The target is an AAA+ ATPase domain-containing protein from Bacilli.

Target sequence: MEYIFLSGIHGVGKSTLVTKLRKEIEIKSFSVSDLIRRAGNNINTTAKNVSGISRNQELWKNELNKIEQDGCILLLDGHFCLLDSNSNITMLPFSTFEGTNMLKIILMQNKPQVIRERLLKRDNNEYSIELLEEFQNSEIRQTIKYSEQRNIELFIYDETEPFQELINFVRS

Starting minibinder sequence: MIIDLEFDEDDLRGVTAAITWSDDGDDDPNDILAFVQVRVNGRRYHRFIRAPSERELVAATREFAREARREDRRR

Folding the sequences together gives this model.
């Protein structure tokens, strides 16, 4: 199952970007988090001991493969880095995405001030600009490394870029 | 880190570049890996560039911009 990976930290504007893309292109969009939750719901119908963190990684990939594309471009909303409740940034191992068919990567970025304002409005959380810079820089670094190491086409997008160039990238 | 460049050189008039990288500390600080996007006449050219410094990264980007301009003229 081929898909486009949409990278970017929480608050960068990925949901707004997906809404804009849907006006131009037939897209089915899912987050990795949603696929994990869907997999967990299916496990409950089968009954058993919850056992494996590595099994959860396999299960979300199985949920991904169940998706009916119906001629749509498949967009997977995710990230390479996590920010925990102690403000520690953790990088996902690149093996997280092994066994999937990631065709292209869109990295969305924004000014830390814009990200902070969005997070305050949505989550009522105050983040320091410095932390958001560090978090976004980590995501950028990991995205560039993964894209370069795996020879996956990359488009780095922010709201000052011409949207038509992103449309062209998605369709190409 | 994002650097947006507009070039003063006559041979790069109308060419822009965006350089993106992070200098996160796990790797050699003198080994920057950046993703560079150059725009010529509404056409995007892109490349990964490794450089030992920001100064050298900008210099390499300028050379890439010249390459992209030459390629664009052949179209």
């Amino acid at each position: 199952m081929e898909y486009i990976f949409l990278s970017g930290i929480h608050g960068v504007g990925k949901s707004t970007l997906v809404t804009k893309l849907r006006k131009e292109i037939e897209i089915k969009s899912f987050s990795v988090s949603d696929l994990i939750r869907r997999a967990g719901n299916n496990i409950n119908t089968t009954a058993k001991n919850v056992s494996g963190i590595s099994r959860n990684q396999e299960l979300w990939k199985n949920e991904l493969n169940k998706i009916e594309q119906d001629g749509c471009i498949l967009l997977l909303d995710g990230h390479f880095c996590l920010l925990d409740s102690n403000s520690n940034i953790t990088m996902l191992p690149f093996s997280t995405f092994e066994g999937t068919n990631m065709l292209k990567i869109i990295l969305m970025q924004n000014k830390p001030q814009v990200i902070r304002e969005r997070l305050l409005k949505r989550d009522n959380n105050e983040y320091s600009i410095e932390l958001l810079e560090e978090f976004q820089n980590s995501e950028i670094r990991q995205t560039i490394k993964y894209s370069e190491q795996r020879n996956i086409e990359l488009f780095i997008y922010d709201e000052t870029e011409p949207f038509q160039e992103l449309i062209n990238f998605v369709r190409s | 880190m994002i650097i947006d460049l507009e070039f003063d050189e006559d041979d790069l008039r109308g060419v822009t570049a965006a350089i993106t990288w992070s200098d996160d500390g796990d790797d050699d600080p003198n080994d920057i890996l950046a993703f560079v996007q150059v725009r010529v006449n509404g056409r995007r050219y892109h490349r990964f560039i490794r450089a030992p410094s920001e100064r050298e990264l900008v210099a390499a980007t300028r050379e890439f911009a010249r390459e992209a301009r030459r390629e664009d003229r052949r179209r």

All structures and binding effects described here are computed predictions, not measurements.

The first variant combines S22N and F35Y, and computed binding goes down. In the starting binder, loop residue Ser22 hydrogen-bonds to the backbone of target Asn137, while Phe35 on strand 3 rests against target Ile144, Leu154 and Ile156. The variant cannot be placed reliably. A hydroxyl may suit that hydrophobic patch poorly, but either replacement could be responsible.

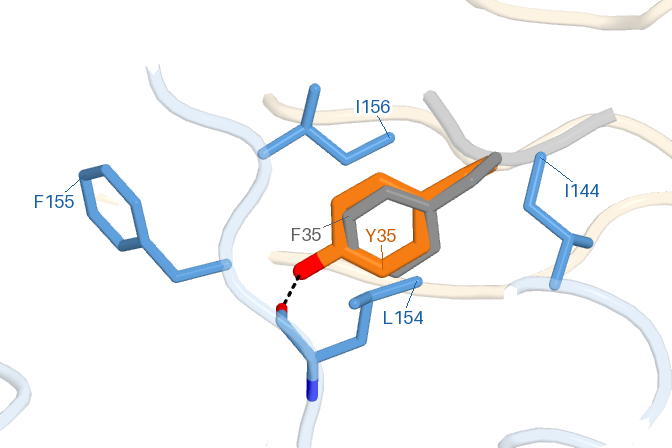
F35Y is shown with the old side chain in gray, the new one in orange, and target Ile144, Leu154, Phe155 and Ile156 in blue. The close-ups each come from a single predicted structure, whose polar contacts are dashed; the description keeps to bonds found in a majority of the models.

The loop replacement D23V is predicted to improve binding. Binder Asp23 has no lasting contact with the target, whereas Val23 hydrogen-bonds through its backbone to target Arg141. Valine may therefore help by shaping the loop. This variant becomes the best design so far.

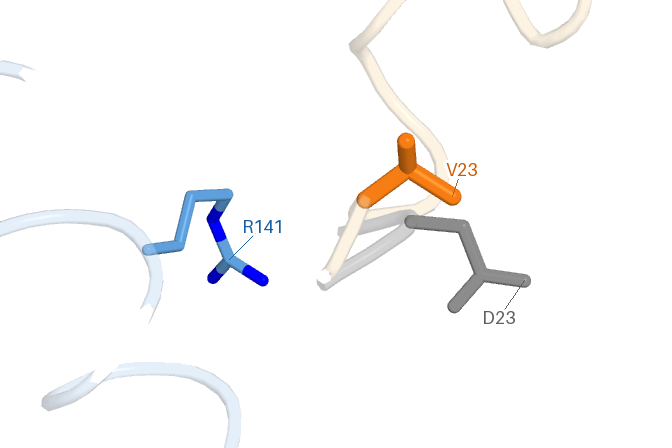
D23V is shown beside target Arg141.

With D24E, computed binding goes down sharply. Binder Asp24 lies against target Arg141 and forms a salt bridge with it. Glutamate keeps the charge but yields no dependable pose, which suggests that one extra methylene is too much for this loop's geometry.

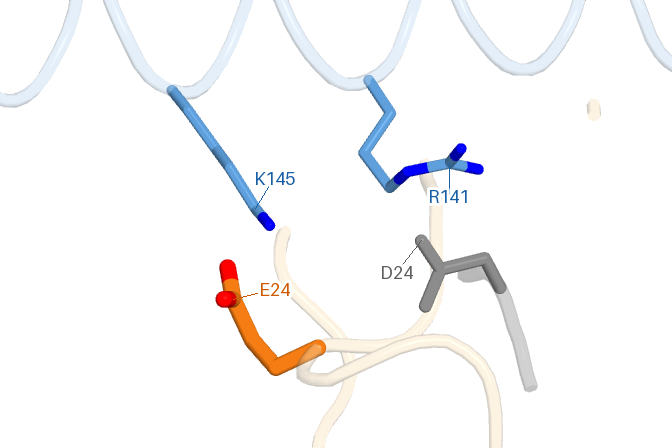
D24E is laid onto the earlier design's pose, near target Arg141 and Lys145.

At the same position, D24Y is predicted to impair binding severely. Tyrosine removes the charge that pairs with target Arg141 and adds a bulky ring, and the binder's placement becomes uncertain. The short, acidic Asp24 seems the better fit and stays.

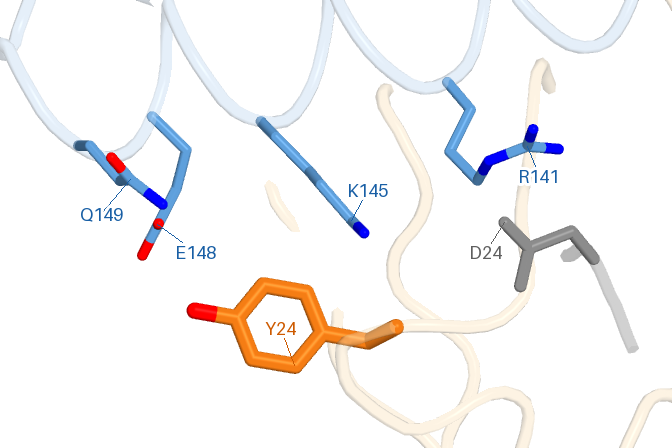
D24Y is overlaid on the earlier pose, with target Arg141, Lys145, Glu148 and Gln149.

Computed binding goes down with Q37R, on strand 3. Binder Gln37 hydrogen-bonds to the backbone of target Ile156; Arg37 instead leans on Ile156 and pairs with target Glu161. Binder Arg44 also gains a salt bridge to Glu161 but loses its bond to the backbone of target Leu154, and binder Ser22 loses its bond to target Arg141. The new charge pairs apparently do not repay the lost hydrogen bonds.

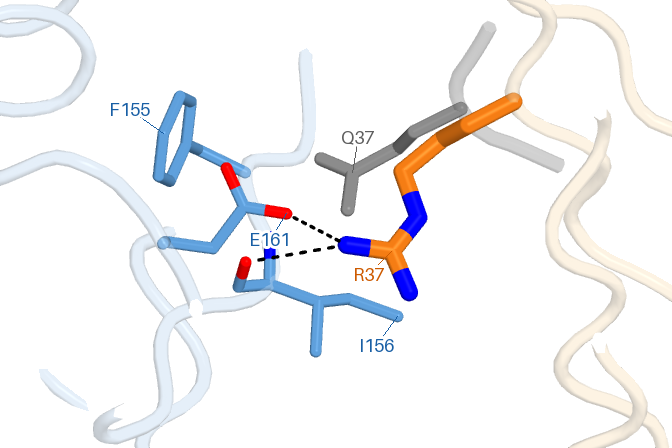
Q37R is shown with target Phe155, Ile156 and Glu161.

Together, V23D and F35L are predicted to impair binding greatly. The first undoes the earlier gain, and the second puts a smaller, nonaromatic side chain opposite target Ile144, Leu154 and Ile156. Leucine may cover that patch less fully, although there is no trustworthy pose to confirm it.

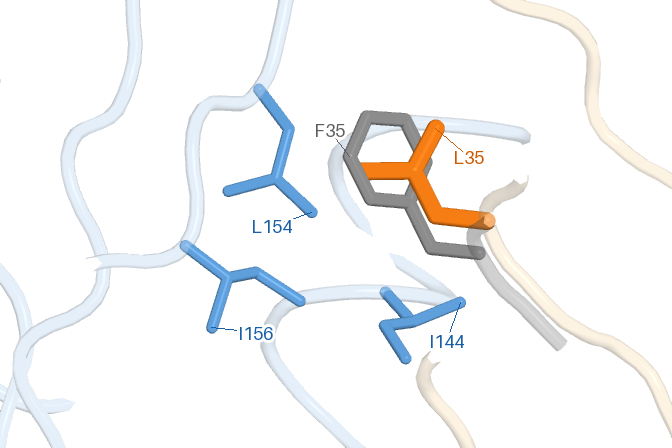
F35L is shown with target Ile144, Leu154 and Ile156.

When T20F is paired with R44Y, computed binding goes down. Binder Thr20, on strand 2, touches target Ile156, while Arg44, on strand 4, bonds to the backbone of target Leu154 and lies against Phe155. Both polar side chains become rings, but the modelled complex is too uncertain to show which matters.

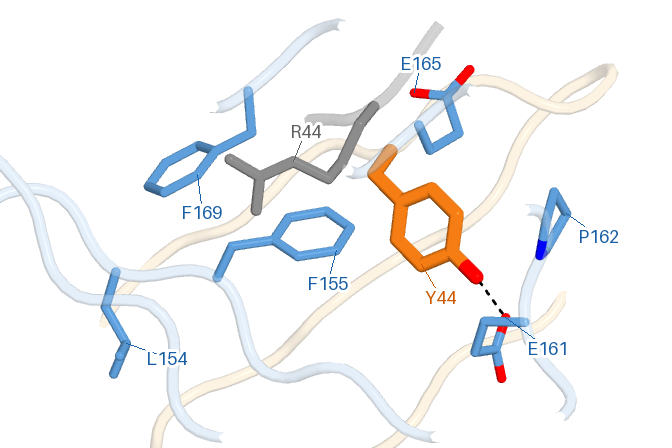
R44Y is shown near target Leu154, Phe155, Glu161 and Glu165.

The variant carrying D27E and F48E sends computed binding far down. Binder Asp27 makes a salt bridge from its loop to target Lys145, and Phe48 on strand 4 covers target Ile144, Ser147, Glu148 and Leu154. No reliable pose emerges. A carboxylate facing hydrophobic residues and Glu148 is plausibly costly, though the longer acid at position 27 may contribute.

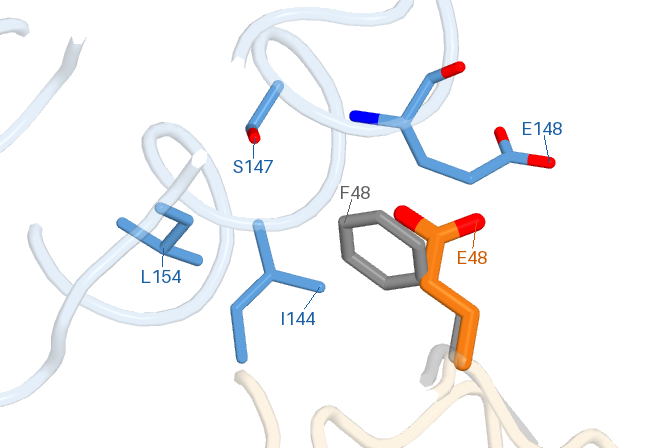
F48E is laid onto the earlier pose, beside target Ile144, Ser147, Glu148 and Leu154.

On its own, T20I is predicted to impair binding. Isoleucine touches target Ile156 as threonine does, but binder Gln37 loses its hydrogen bond to that residue's backbone. The larger branched side chain seems to disturb a neighbor without finding a new partner.

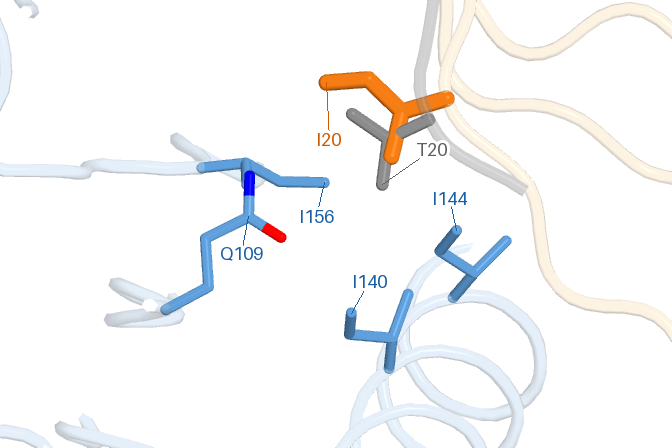
T20I is shown among target Gln109, Ile140, Ile144 and Ile156.

With I2R and S22G, computed binding goes up markedly. On strand 1, binder Ile2 rests on target Gln109, whereas Arg2 forms salt bridges with target Asp158 and Glu161. Gly22 gives up serine's hydrogen bonds and only grazes target Asn137, Ile140 and Arg141. Nearby, binder Asp27 settles against Arg141, while the salt bridges from binder Asp24 to Arg141 and from Asp27 to target Lys145 disappear. The gain could come from matching an acidic target loop, from freeing the binder's own loop, or both. Both replacements join Val23 in the best design so far.

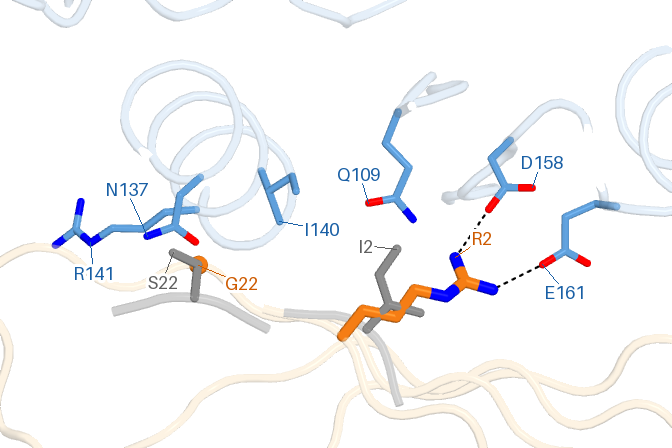
I2R and S22G are shown with target Gln109, Asn137, Ile140, Arg141, Asp158 and Glu161.

Combining R2Q with D24V is predicted to impair binding heavily. Neutral glutamine cannot form salt bridges with target Asp158 and Glu161, and valine removes the negative charge beside target Arg141. The variant has no well-defined placement, and either loss of charge could explain the result.

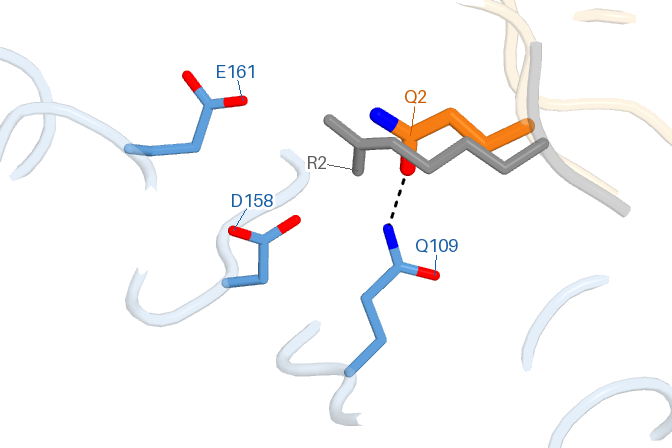
R2Q is shown near target Gln109, Asp158 and Glu161.

Computed binding goes down steeply with F35W and Q37F. Tryptophan may crowd the hydrophobic patch that binder Phe35 occupies, and a phenylalanine side chain at position 37 cannot hydrogen-bond to the backbone of target Ile156. Without a credible pose, both explanations remain tentative.

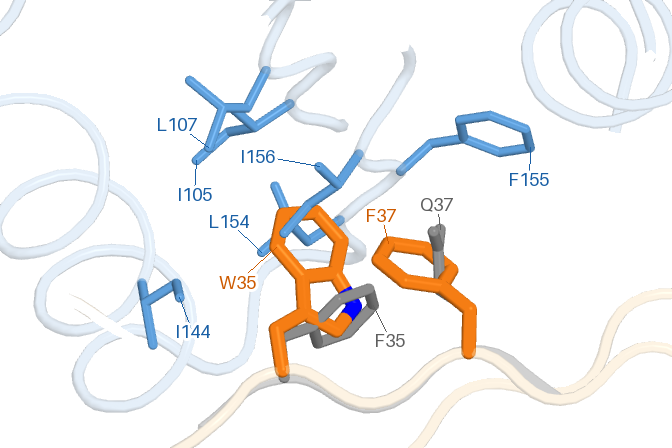
F35W and Q37F are overlaid on the earlier pose, near target Ile144, Leu154, Phe155 and Ile156.

The pair G25P and T61S is predicted to improve binding. Neither binder position, 25 in a loop or 61 in the helix, makes steady contact with the target before or after, so contacts do not explain the gain. Proline might stiffen the loop, but its effect is not isolated. Both replacements are carried forward.

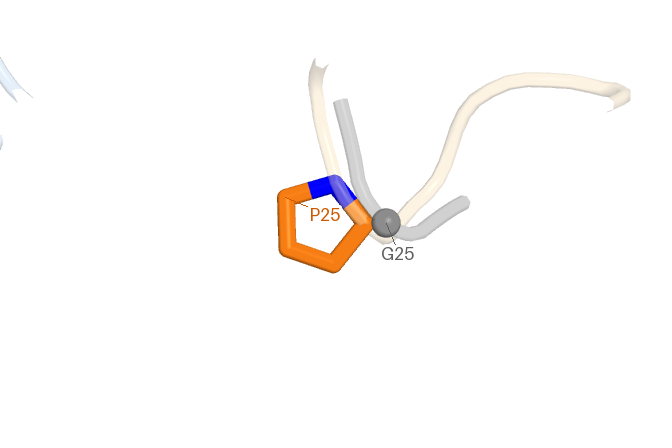
G25P is shown with no target residue close enough to be drawn.

After F48S, computed binding goes down. The binder's phenylalanine spans target Ile144, Ser147, Glu148 and Leu154, while serine merely brushes Glu148. Binder Arg2 gains a hydrogen bond to target Thr160, and binder Thr20 reaches target Ile140, but these seem too little to make up for the surface the ring buries.

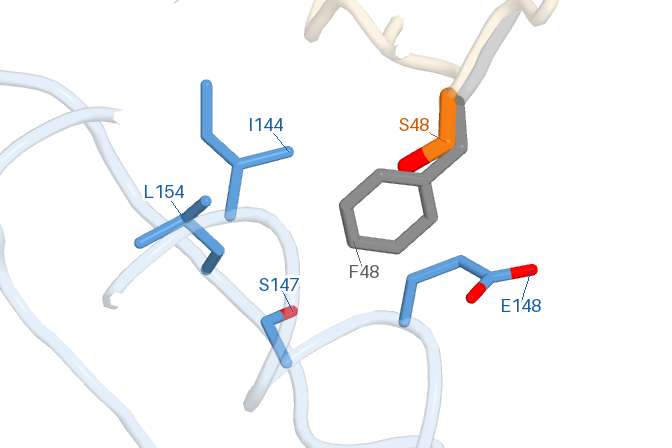
F48S is shown with target Ile144, Ser147, Glu148 and Leu154.

A variant with G22M and Q37Y is predicted to impair binding strongly. Binder Met22 lies against target Arg141 and Lys145, and Tyr37 bonds to target Glu161 in place of the Ile156 backbone. Binder Arg44 gains salt bridges to target Glu161 and Glu165. However, binder Met1 loses its backbone bond to target Asn137, Arg2 its salt bridge to target Asp158, and Asp27 its contact with target Arg141. Such scattered changes suggest that added bulk at one or both sites shifts the interface.

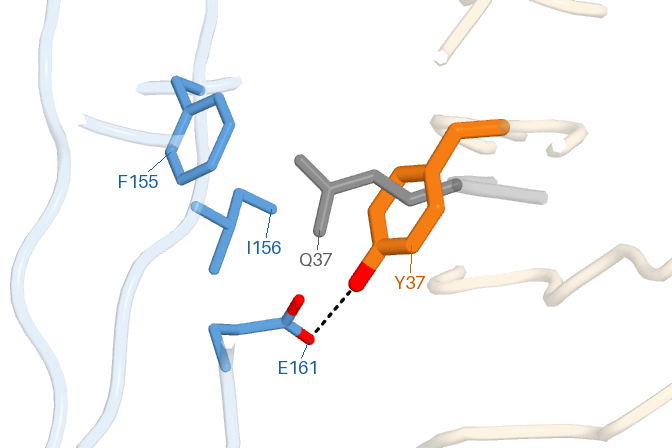
Q37Y is shown beside target Phe155, Ile156 and Glu161.

With R44Y alone, computed binding goes down. Tyrosine keeps the contact with target Phe155, touches Glu165 and hydrogen-bonds to Glu161, but lacks arginine's bond to the backbone of target Leu154. That bond, or a positive charge near these acidic residues, appears to be worth more.

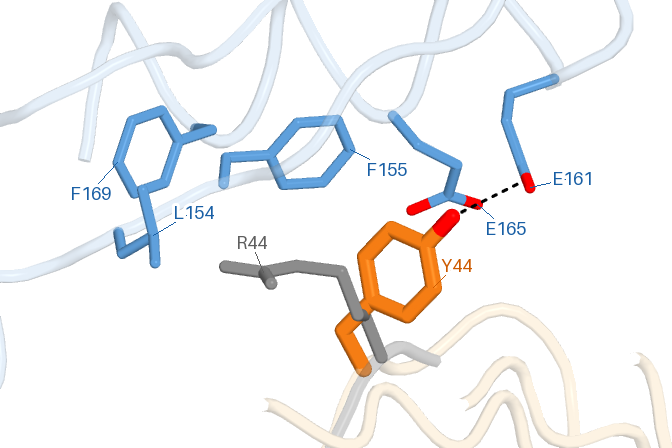
R44Y is shown with target Leu154, Phe155, Glu161, Glu165 and Phe169.

Pairing T20Y with N41S leaves computed binding essentially unchanged. Binder Tyr20 keeps the contact with target Ile156 and adds Gln109, while loop position 41 has no steady partner either way. Binder Arg2 gains a hydrogen bond to target Thr160 but loses its salt bridge to Glu161. Binder Met1 also loses its bond to target Asn137, and binder Arg39 its salt bridge to target Glu165. Gains and losses may cancel, and neither replacement is kept.

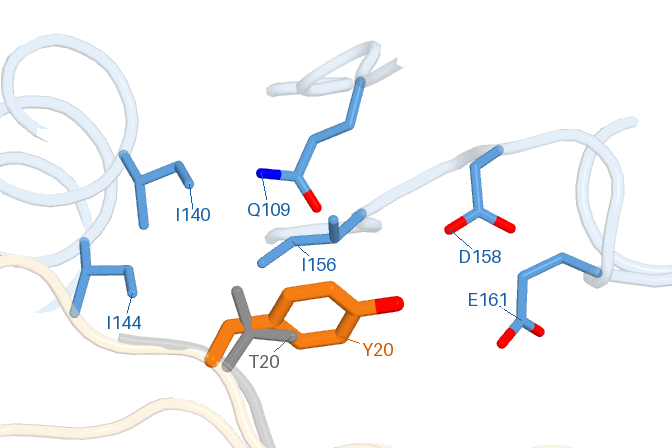
T20Y is shown among target Gln109, Ile140, Ile144, Ile156, Asp158 and Glu161.

The best design overall carries I2R, S22G, D23V, G25P and T61S, which together are predicted to improve binding greatly over the start.

Final sequence: MRIDLEFDEDDLRGVTAAITWGVDPDDDPNDILAFVQVRVNGRRYHRFIRAPSERELVAASREFAREARREDRRR

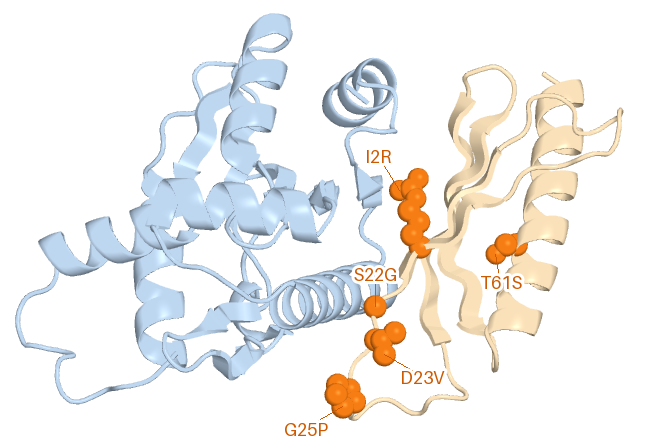
The final complex is shown with the target in pale blue, the binder in pale orange, and side chains that differ from the start as orange spheres.

Against this target, the predictions favor a hydrophobic center bordered by complementary charges. Binder Phe35 and Phe48, assisted by Leu33 and Thr20, cover the patch around target Ile144, Leu154 and Ile156. Binder Gln37 and Arg44 supply hydrogen bonds to the backbone of the target's strand. On the acidic side, binder Arg2 pairs with target Asp158 and Glu161, and binder Arg39 with target Glu161 and Glu165. On the basic side, binder Asp24 and Asp27 meet target Arg141 from a loop that does best with Gly22, Val23 and Pro25, although only valine's benefit is isolated.

The predictions disfavor lengthening Asp24, shrinking Phe48, putting isoleucine at position 20, and trading the backbone-directed bonds of Gln37 or Arg44 for contacts with target Glu161. Every variant that replaces Phe35 also fares worse, though always alongside a second replacement. A new contact is best judged together with the contacts it displaces.